# Side-chain replacements in a minibinder against UDP-glucose 4-epimerase

The target was UDP-glucose 4-epimerase from Bacteroidota.

Target sequence: MKRVDATDKAKNLIQQLKEKHGDLMFYQAGGCCEGTQPQCFRKGEFYLRYKDVCIGTIEDIEFWVDKDLFEYWKHAHFELDVIDAIGAGGFSLEVPLGKTFKVNYRIFTQDEINLLDEVKLNT

Starting binder sequence: GGKADAVIRAIKRLAKGFKISNRKEFEKEVFDLLKKYNLSKDELRRVKKALADFVRDKLDIADAKPDRSIEEIKNLRYFQAFVANLDAYVEANN

Here is the predicted structure of the unmutated complex.
């Protein structure tokens, strides 16, 4: 059971960004509820910290989250999506294109929890 | 050369007061500064590298403190994101 997936709109935006920038990565900062938007960077250009957690890949792009965010949301599925508005989300590669990545969350069923993929820790 | 060094010093000075809450003012000041100096792509790459190293060092220090501040770490991570994509934003505004 994958922990993160993407809509077709998000996959299309990822391909556009890959063509322009090369390999990518996602990072979602920890924190309470508001302002925790996913951010897109060129792979290797965002410094990952010891406790950051990779929850999976989208189109071979790693999706990293803060450890505290993961502990809070470890039973939720992350669906990466796109809106056609500039969000509050700061400095992400898609923002100059008039787009904003967002995550739609849902809670895994108990059967899904028993089948979850393992995460990768930044060590 | 000299333009990149001046911009690095200026942005480091502005970064002393950076918080997520004042990020819009910080962005405007940096953007105005970059317009003023009109850096080449190579000069901007140098600026980005120096600032990335600077924020990484600040994060390492902040995270190592016995009384580490979650707020300080969050502000530095946001500044880190700004630095990581600075060139893409400059390119989009040219």
């Amino acid at each position: 059971m994958k922990r993160v997936d993407a809509t077709d709109k998000a996959k299309n935006l990822i391909q556009q960004l890959k063509e322009k920038h090369g390999d990518l990565m996602f990072y979602q900062a920890g924190g309470c509820c508001e302002g925790t938007q996913p951010q897109c960077f060129r792979k290797g250009e965002f410094y990952l910290r010891y406790k950051d957690v990779c929850i999976g890949t989208i189109e071979d792009i790693e999706f990293w989250v803060d450890k505290d965010l993961f502990e809070y949301w470890k039973h939720a599925h992350f669906e990466l999506d796109v809106i056609d508005a500039i969000g509050a989300g700061g400095f992400s590669l898609e923002v100059p294109l008039g787009k904003t990545f967002k995550v739609n969350y849902r809670i895994f069923t108990q059967d899904e929890i028993n089948l979850l993929d393992e995460v990768k820790l930044n060590t | 050369g000299g333009k990149a060094d001046a911009v690095i010093r200026a942005i480091k000075r502005l970064a002393k007061g950076f918080k997520i809450s004042n990020r819009k003012e910080f962005e405007k000041e940096v953007f105005d500064l970059l317009k003023k100096y009109n850096l080449s792509k190579d000069e901007l790459r140098r600026v980005k590298k120096a600032l990335a190293d600077f924020v990484r060092d600040k994060l390492d220090i902040a995270d190592a403190k016995p009384d580490r501040s979650i707020e300080e770490i969050k502000n530095l991570r946001y500044f880190q994101a700004f630095v990581a994509n600075l060139d893409a934003y400059v390119e989009a505004n040219n």

Every structure and outcome here reflects a computational prediction of the interface, not a laboratory measurement.

## Around the target's Arg49 and Phe91

The first mutant was D63E+E91P. The binder's Asp63 had formed a salt bridge with target Arg49, while its Glu91 only grazed target Lys20. The predicted effect was neutral, so the starting binder remained the parent sequence, the best design so far and the base for further replacements. Glu63 kept the bridge, probably because it offered the same charge on a longer arm. Pro91 made no lasting contact.

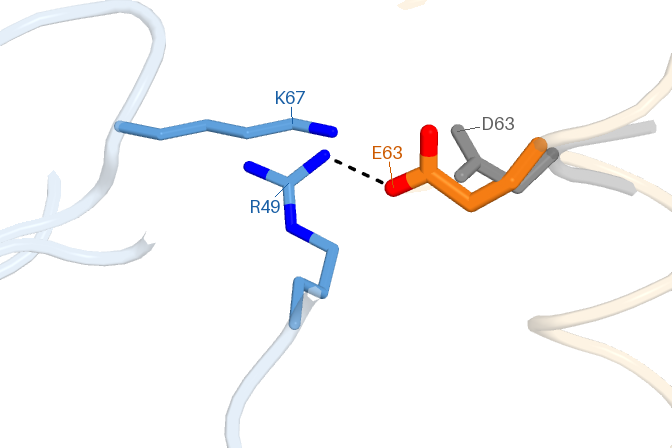
D63E beside target Arg49 and Lys67, with the old side chain in gray, the new one in orange and target residues in blue. Only one of the repeated predictions is pictured each time, with dashes for its possible hydrogen bonds; some don't hold up in repeat predictions, and the text doesn't count them.

R23K+D63E paired the same lengthening of the acid facing target Arg49 with a replacement of binder Arg23, which had brushed target Ala88. Again the prediction hardly moved. Glu63 held its bridge and Lys23 added one to target Glu34. Salt bridges often contribute little where water competes for the charges, which may have applied here.

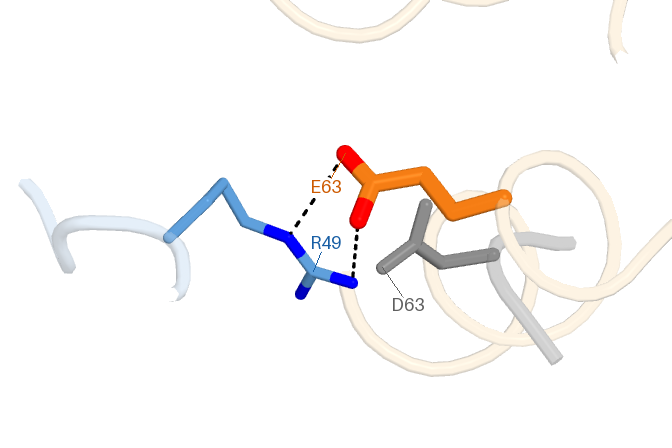
D63E in the second mutant, beside target Arg49.

In L59H+A88G, the replaced residues were Leu59, which had rested against target Arg49, and Ala88, at the fringe of target His21, Arg42, Leu93 and Pro96. The predicted effect was strongly negative. His59 touched both Tyr47 and Arg49 of the target, but Gly88 had no stable partner. Glycine may have loosened helix 4 and left a gap, although the histidine could also have been responsible.

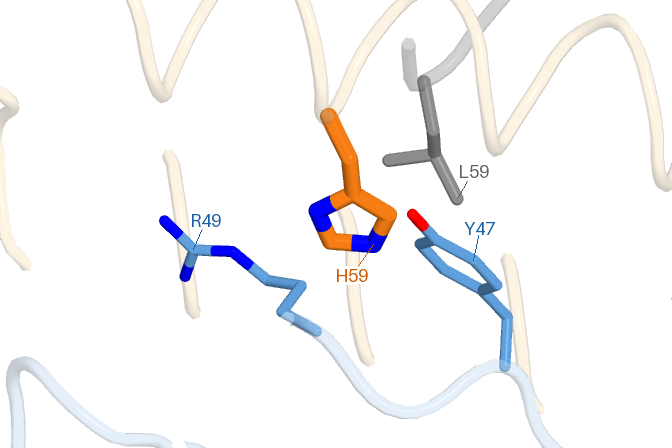
L59H with target Tyr47 and Arg49.

L59Q+Y78L changed that leucine again, along with binder Tyr78, which had lain against target Gly90. This pair was neutral in the prediction. Gln59 still met target Arg49, and Leu78 leaned on target Phe91, so the binder seemed to have traded comparable contacts.

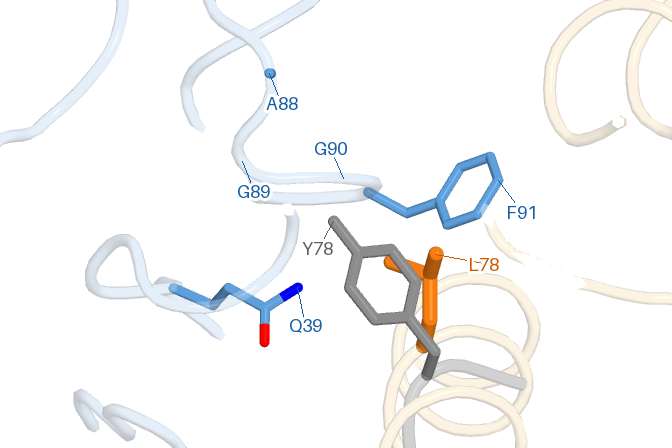
Y78L near target Gln39 and the loop from Ala88 to Phe91.

## The target's aromatic strand residues and their surroundings

L59Y+A84D+N85Y combined another replacement opposite target Arg49 with two in helix 4. Binder Ala84 had sat on target Phe41. Binder Asn85 had hydrogen-bonded to the backbone of target Cys40 and Phe91 while nestling among Phe41, Phe91 and Leu93. A large negative effect was predicted. The binder shifted, Tyr59 lost touch with the target, and Tyr85 made neither backbone bond. Asp84 paired with target Arg42 but lay near the like-charged Glu45. Extra bulk and charge in a snug region plausibly displaced the binder.

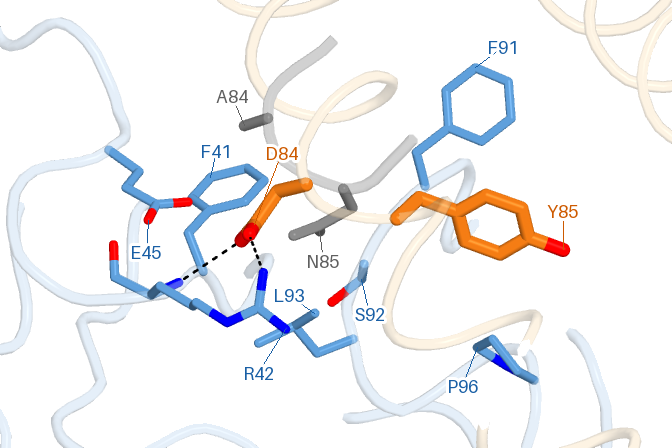
N85Y+A84D among target Phe41, Arg42, Glu45, Phe91, Leu93 and Pro96.

D63L+R77I+N85S replaced Asn85, the acid facing target Arg49, and binder Arg77. That arginine had hydrogen-bonded to target Tyr27 and the Tyr47 backbone, paired with Asp52, and touched Phe46 and Arg49. Here too the predicted effect was strongly negative. Leu63 could form no salt bridge, Ile77 scarcely reached the target, and Ser85 kept only a contact with target Phe91. Both mutants that altered Asn85 lost its backbone bonds, suggesting that these mattered, though neither tested it alone.

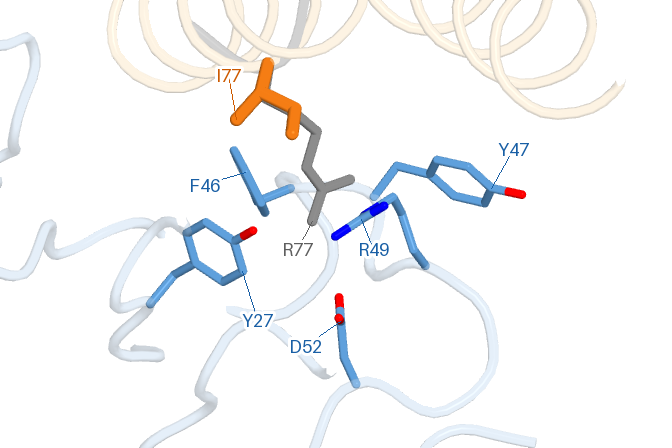
R77I with target Tyr27, Phe46, Tyr47, Arg49 and Asp52.

Next came K48G+Q80M+Y89L. Binder Lys48 had paired with target Glu45, and Gln80 had lain on target Phe46 and Tyr47, bonding to the latter's backbone. Binder Tyr89 had bonded to the backbone of target Gly90 and Ser92 and touched Phe91, Val95 and Pro96. The predicted effect was negligible. Those polar links disappeared, but Met80 retained both aromatic neighbors and Leu89 kept target Phe91. Binder Arg45 took over the bridge to target Glu45, perhaps compensating for the missing lysine.

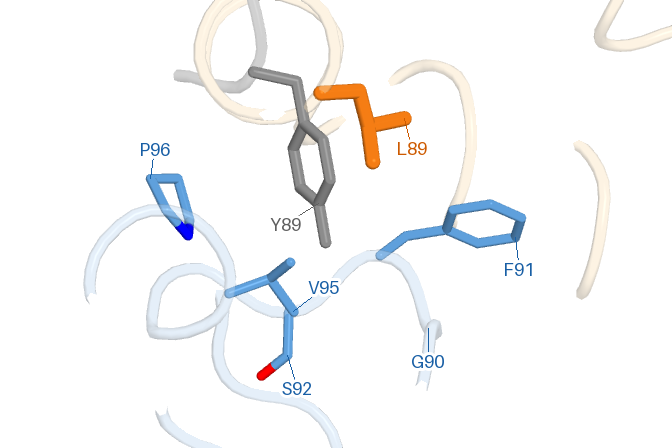
Y89L beside target Gly90, Phe91, Ser92, Val95 and Pro96.

E27M+A84Q altered binder Glu27, a neighbor of target Phe91, and the alanine on target Phe41. The mutant was predicted to be about level with the parent sequence. Met27 stayed on the same ring, while Gln84 also reached target Glu45 and Phe46. Binder Gln80 lost its bond to the target backbone, which may have offset the gains.

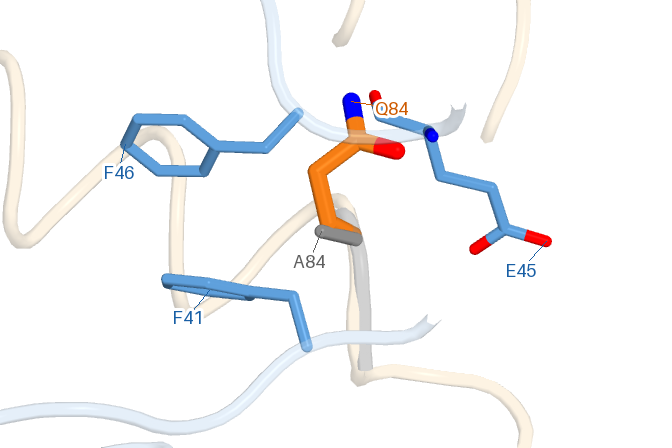
A84Q with target Phe41, Glu45 and Phe46.

L59I+A88V returned to the leucine on target Arg49 and the alanine that only just reached target His21 and Leu93. The predicted effect was positive, and this mutant became the parent sequence. Ile59 preserved the arginine contact, and Val88 settled against target His21 and Leu93. Elsewhere, binder Arg68 paired with target Asp66, and Ile70 met target Leu69. Better filling around position 88 would fit both this result and the glycine one, but position 59 changed each time too.

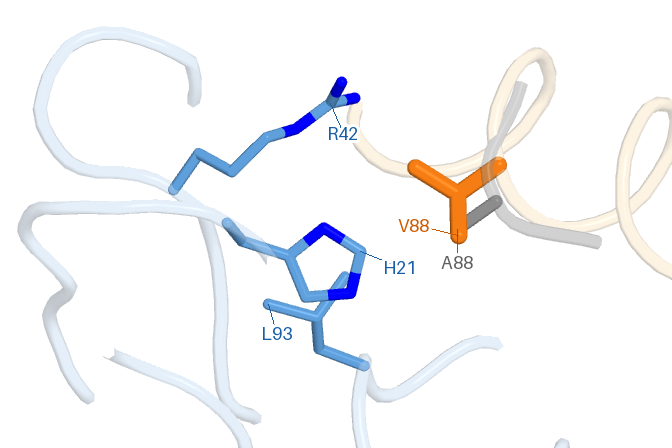
A88V with target His21, Arg42 and Leu93.

I70W+A84F put aromatic rings in place of binder Ile70, which had touched target Asp68 and Leu69, and Ala84, now against target Phe41 and Glu45. This had a negative predicted effect. Trp70 kept the same partners and Phe84 added target Phe46, but binder Lys74 lost a bridge to target Glu34, and Gln80 its bond to the target backbone. The rigid rings may have disturbed their neighbors, whereas flexible glutamine had been accommodated at 84.

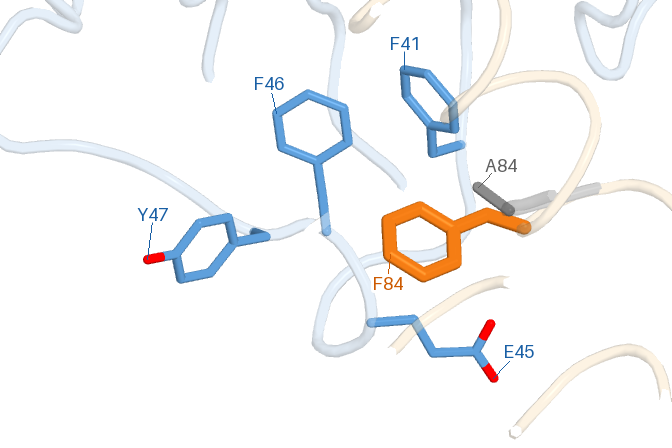
A84F with target Phe41, Glu45, Phe46 and Tyr47.

## The polar network around target Tyr47 and Arg49

E27Q+R77E+Q80E removed a charge beside target Phe91 and placed acids at binder Arg77 and Gln80, both of which had bonded to the backbone of target Tyr47. The effect on the prediction was large and negative. Both new glutamates paired with target Arg49, while binder Asp60 and Asp63 lost their bridges to it. The backbone bonds vanished, and Glu77 lay near target Asp66. The added acids apparently competed for an arginine that already had partners.

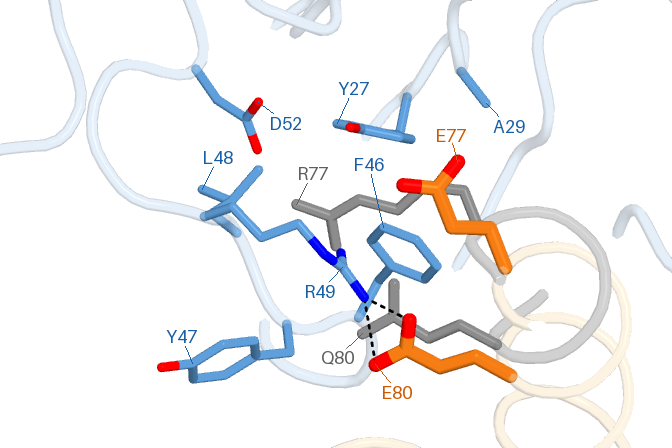
R77E+Q80E among target Tyr27, Ala29, Phe46, Tyr47, Arg49 and Asp52.

R23S+D60Q+F82I involved binder Asp60, which had bonded to target Tyr47 and paired with Arg49. Binder Arg23 had skimmed target Ala88, and Phe82 had leaned on target Phe91. A negative effect was predicted. Ser23 made no regular contact, Ile82 still met the target's ring, and Gln60 kept the hydrogen bond without the salt bridge. The lost charge or the smaller side chain at 82 might have been the cause.

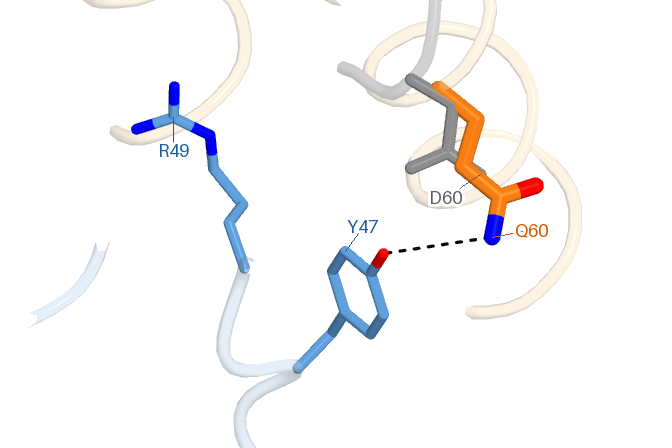
D60Q with target Tyr47 and Arg49.

D63E+R77L+Y89L revisited the acid paired with target Arg49, the arginine bonded to target Tyr27, Tyr47 and Asp52, and the tyrosine on the target's Phe91 loop. The predicted effect was positive, and all three replacements entered the parent sequence. Glu63 bridged target Arg49 and Lys67, Leu77 lay against target Phe46 and Arg49, and Leu89 touched target Phe91.

D63E and Y89L had appeared in neutral mutants, hinting that Leu77 helped by offering a nonpolar surface beside the target's ring and arginine. However, the parent sequence had since changed, so the credit remained shared. Arg77's polar bonds were evidently dispensable in this setting.

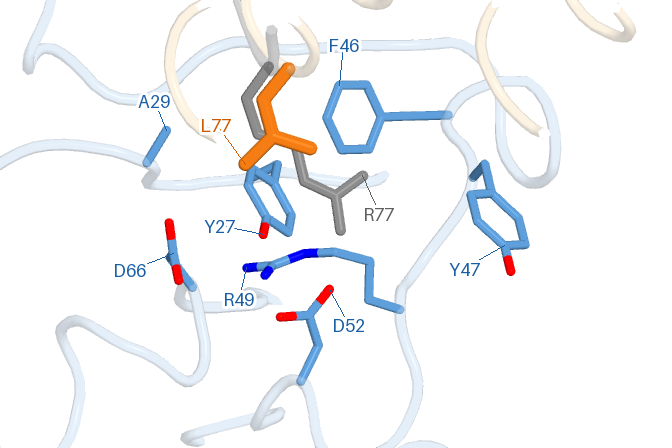
R77L among target Tyr27, Phe46, Tyr47, Arg49 and Asp52.

## Target Gln39 and the edges of the site

K16E+Y78E replaced binder Lys16, which had no persistent target contact, and Tyr78, which by now bonded to the backbone of target Gly35 and Thr36. The pair had a positive predicted effect and was carried forward. Glu78 hydrogen-bonded to target Gln39 and rested on Phe91, while Glu16 stayed out of contact. Glutamate's polar tip and nonpolar stem may have suited those two neighbors, though an indirect contribution from Glu16 could not be excluded.

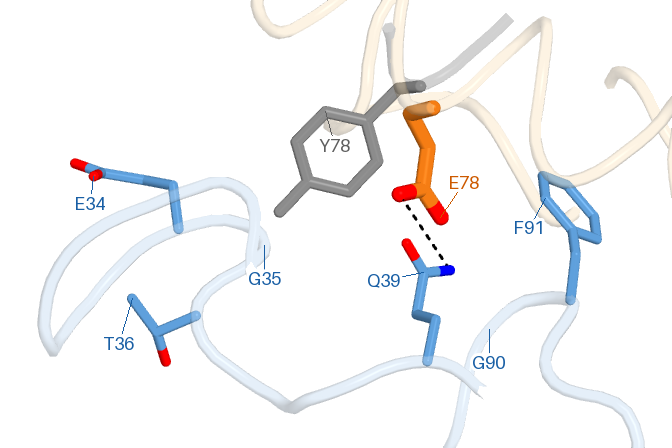
Y78E with target Gly35, Thr36, Gln39 and Phe91.

In L34A+R68P, binder Leu34 had no regular target partner, whereas Arg68 had paired with target Asp68 while sitting near the positive Arg49 and Lys67. Essentially no change was predicted. Neither new residue engaged the target, and removing an attraction together with repulsions may have balanced out.

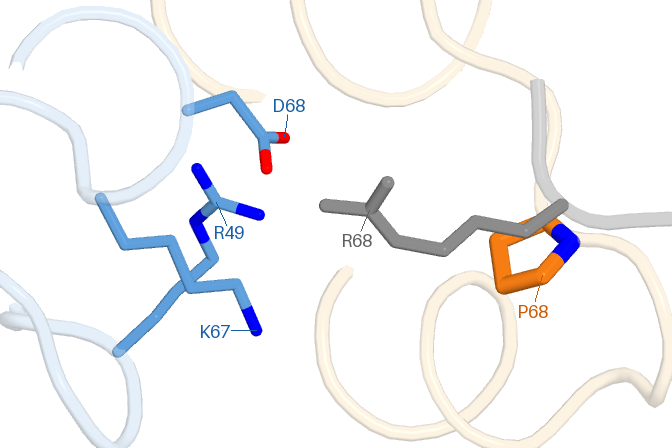
R68P near target Arg49, Lys67 and Asp68.

E63S+E78F exchanged the glutamate bridging target Arg49 and Lys67 and the one bonded to target Gln39. Its predicted effect was neutral. Ser63 hydrogen-bonded to target Arg49, and Phe78 spread across target Gly35, Gln39 and Phe91. These contacts probably made up for the lost ones, and neither position strictly required an acid.

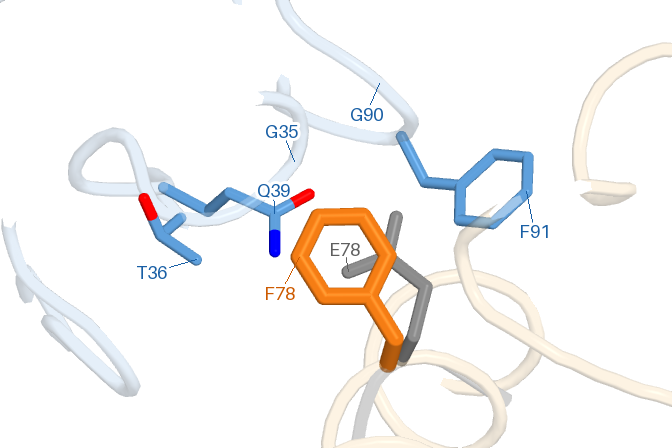
E78F with target Gly35, Thr36, Gln39, Gly90 and Phe91.

R23N+K74Y changed binder Arg23, now on target Phe91, and Lys74, which had hovered at the edge of target Ala29, Gly30 and Gly31. The prediction stayed about the same. Asn23 kept its neighbor, and Tyr74 lay along both glycines and hydrogen-bonded to target Asp66. The contacts did not clearly explain why this brought no gain.

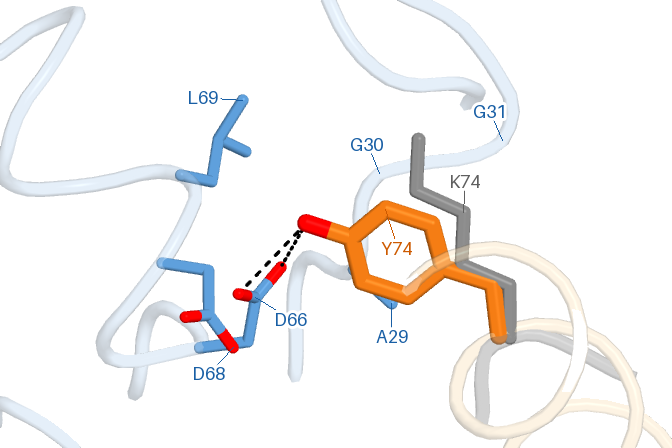
K74Y near target Ala29, Gly30, Gly31 and Asp66.

## The interface as a whole

The best design was K16E+L59I+D63E+R77L+Y78E+A88V+Y89L. Relative to the starting binder, the predicted effect was strongly positive, and the interface was modelled with confidence.

Final binder sequence: GGKADAVIRAIKRLAEGFKISNRKEFEKEVFDLLKKYNLSKDELRRVKKALADFVRDKIDIAEAKPDRSIEEIKNLLEFQAFVANLDVLVEANN

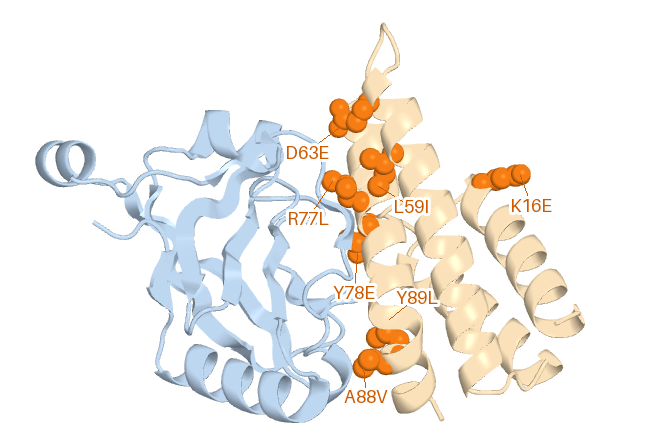
The final complex, with the target in pale blue, the binder in pale orange and side chains that differ from the start as orange spheres.

The predictions favored an interface carried by the binder's helix 4. Asn85 bonded to the backbone of target Cys40 and Phe91, with small Ala81 and Ala84 over target Phe41. Medium-sized nonpolar side chains flanked them: Leu77 on target Phe46, Val88 on target His21 and Leu93, and Leu89 on target Phe91 and Pro96. Binder Phe82 and Glu78 also met target Phe91, although position 78 accepted varied chemistry.

On helix 3, the favored design placed Ile59 against target Tyr47 and Arg49, Asp60 within bonding reach of that tyrosine, and a polar partner for the arginine at 63. Binder positions 23, 68 and 74 appeared more permissive.

The changes to avoid, all inferred from combined replacements, were losing Asn85, glycine at 88, aspartate at 84, large rings at both 70 and 84, added acids at 77 and 80, and replacing Asp60 and Phe82 together. Overall, the predictions favored a close nonpolar fit around Asn85's hydrogen bonds over simply adding bulk or salt bridges.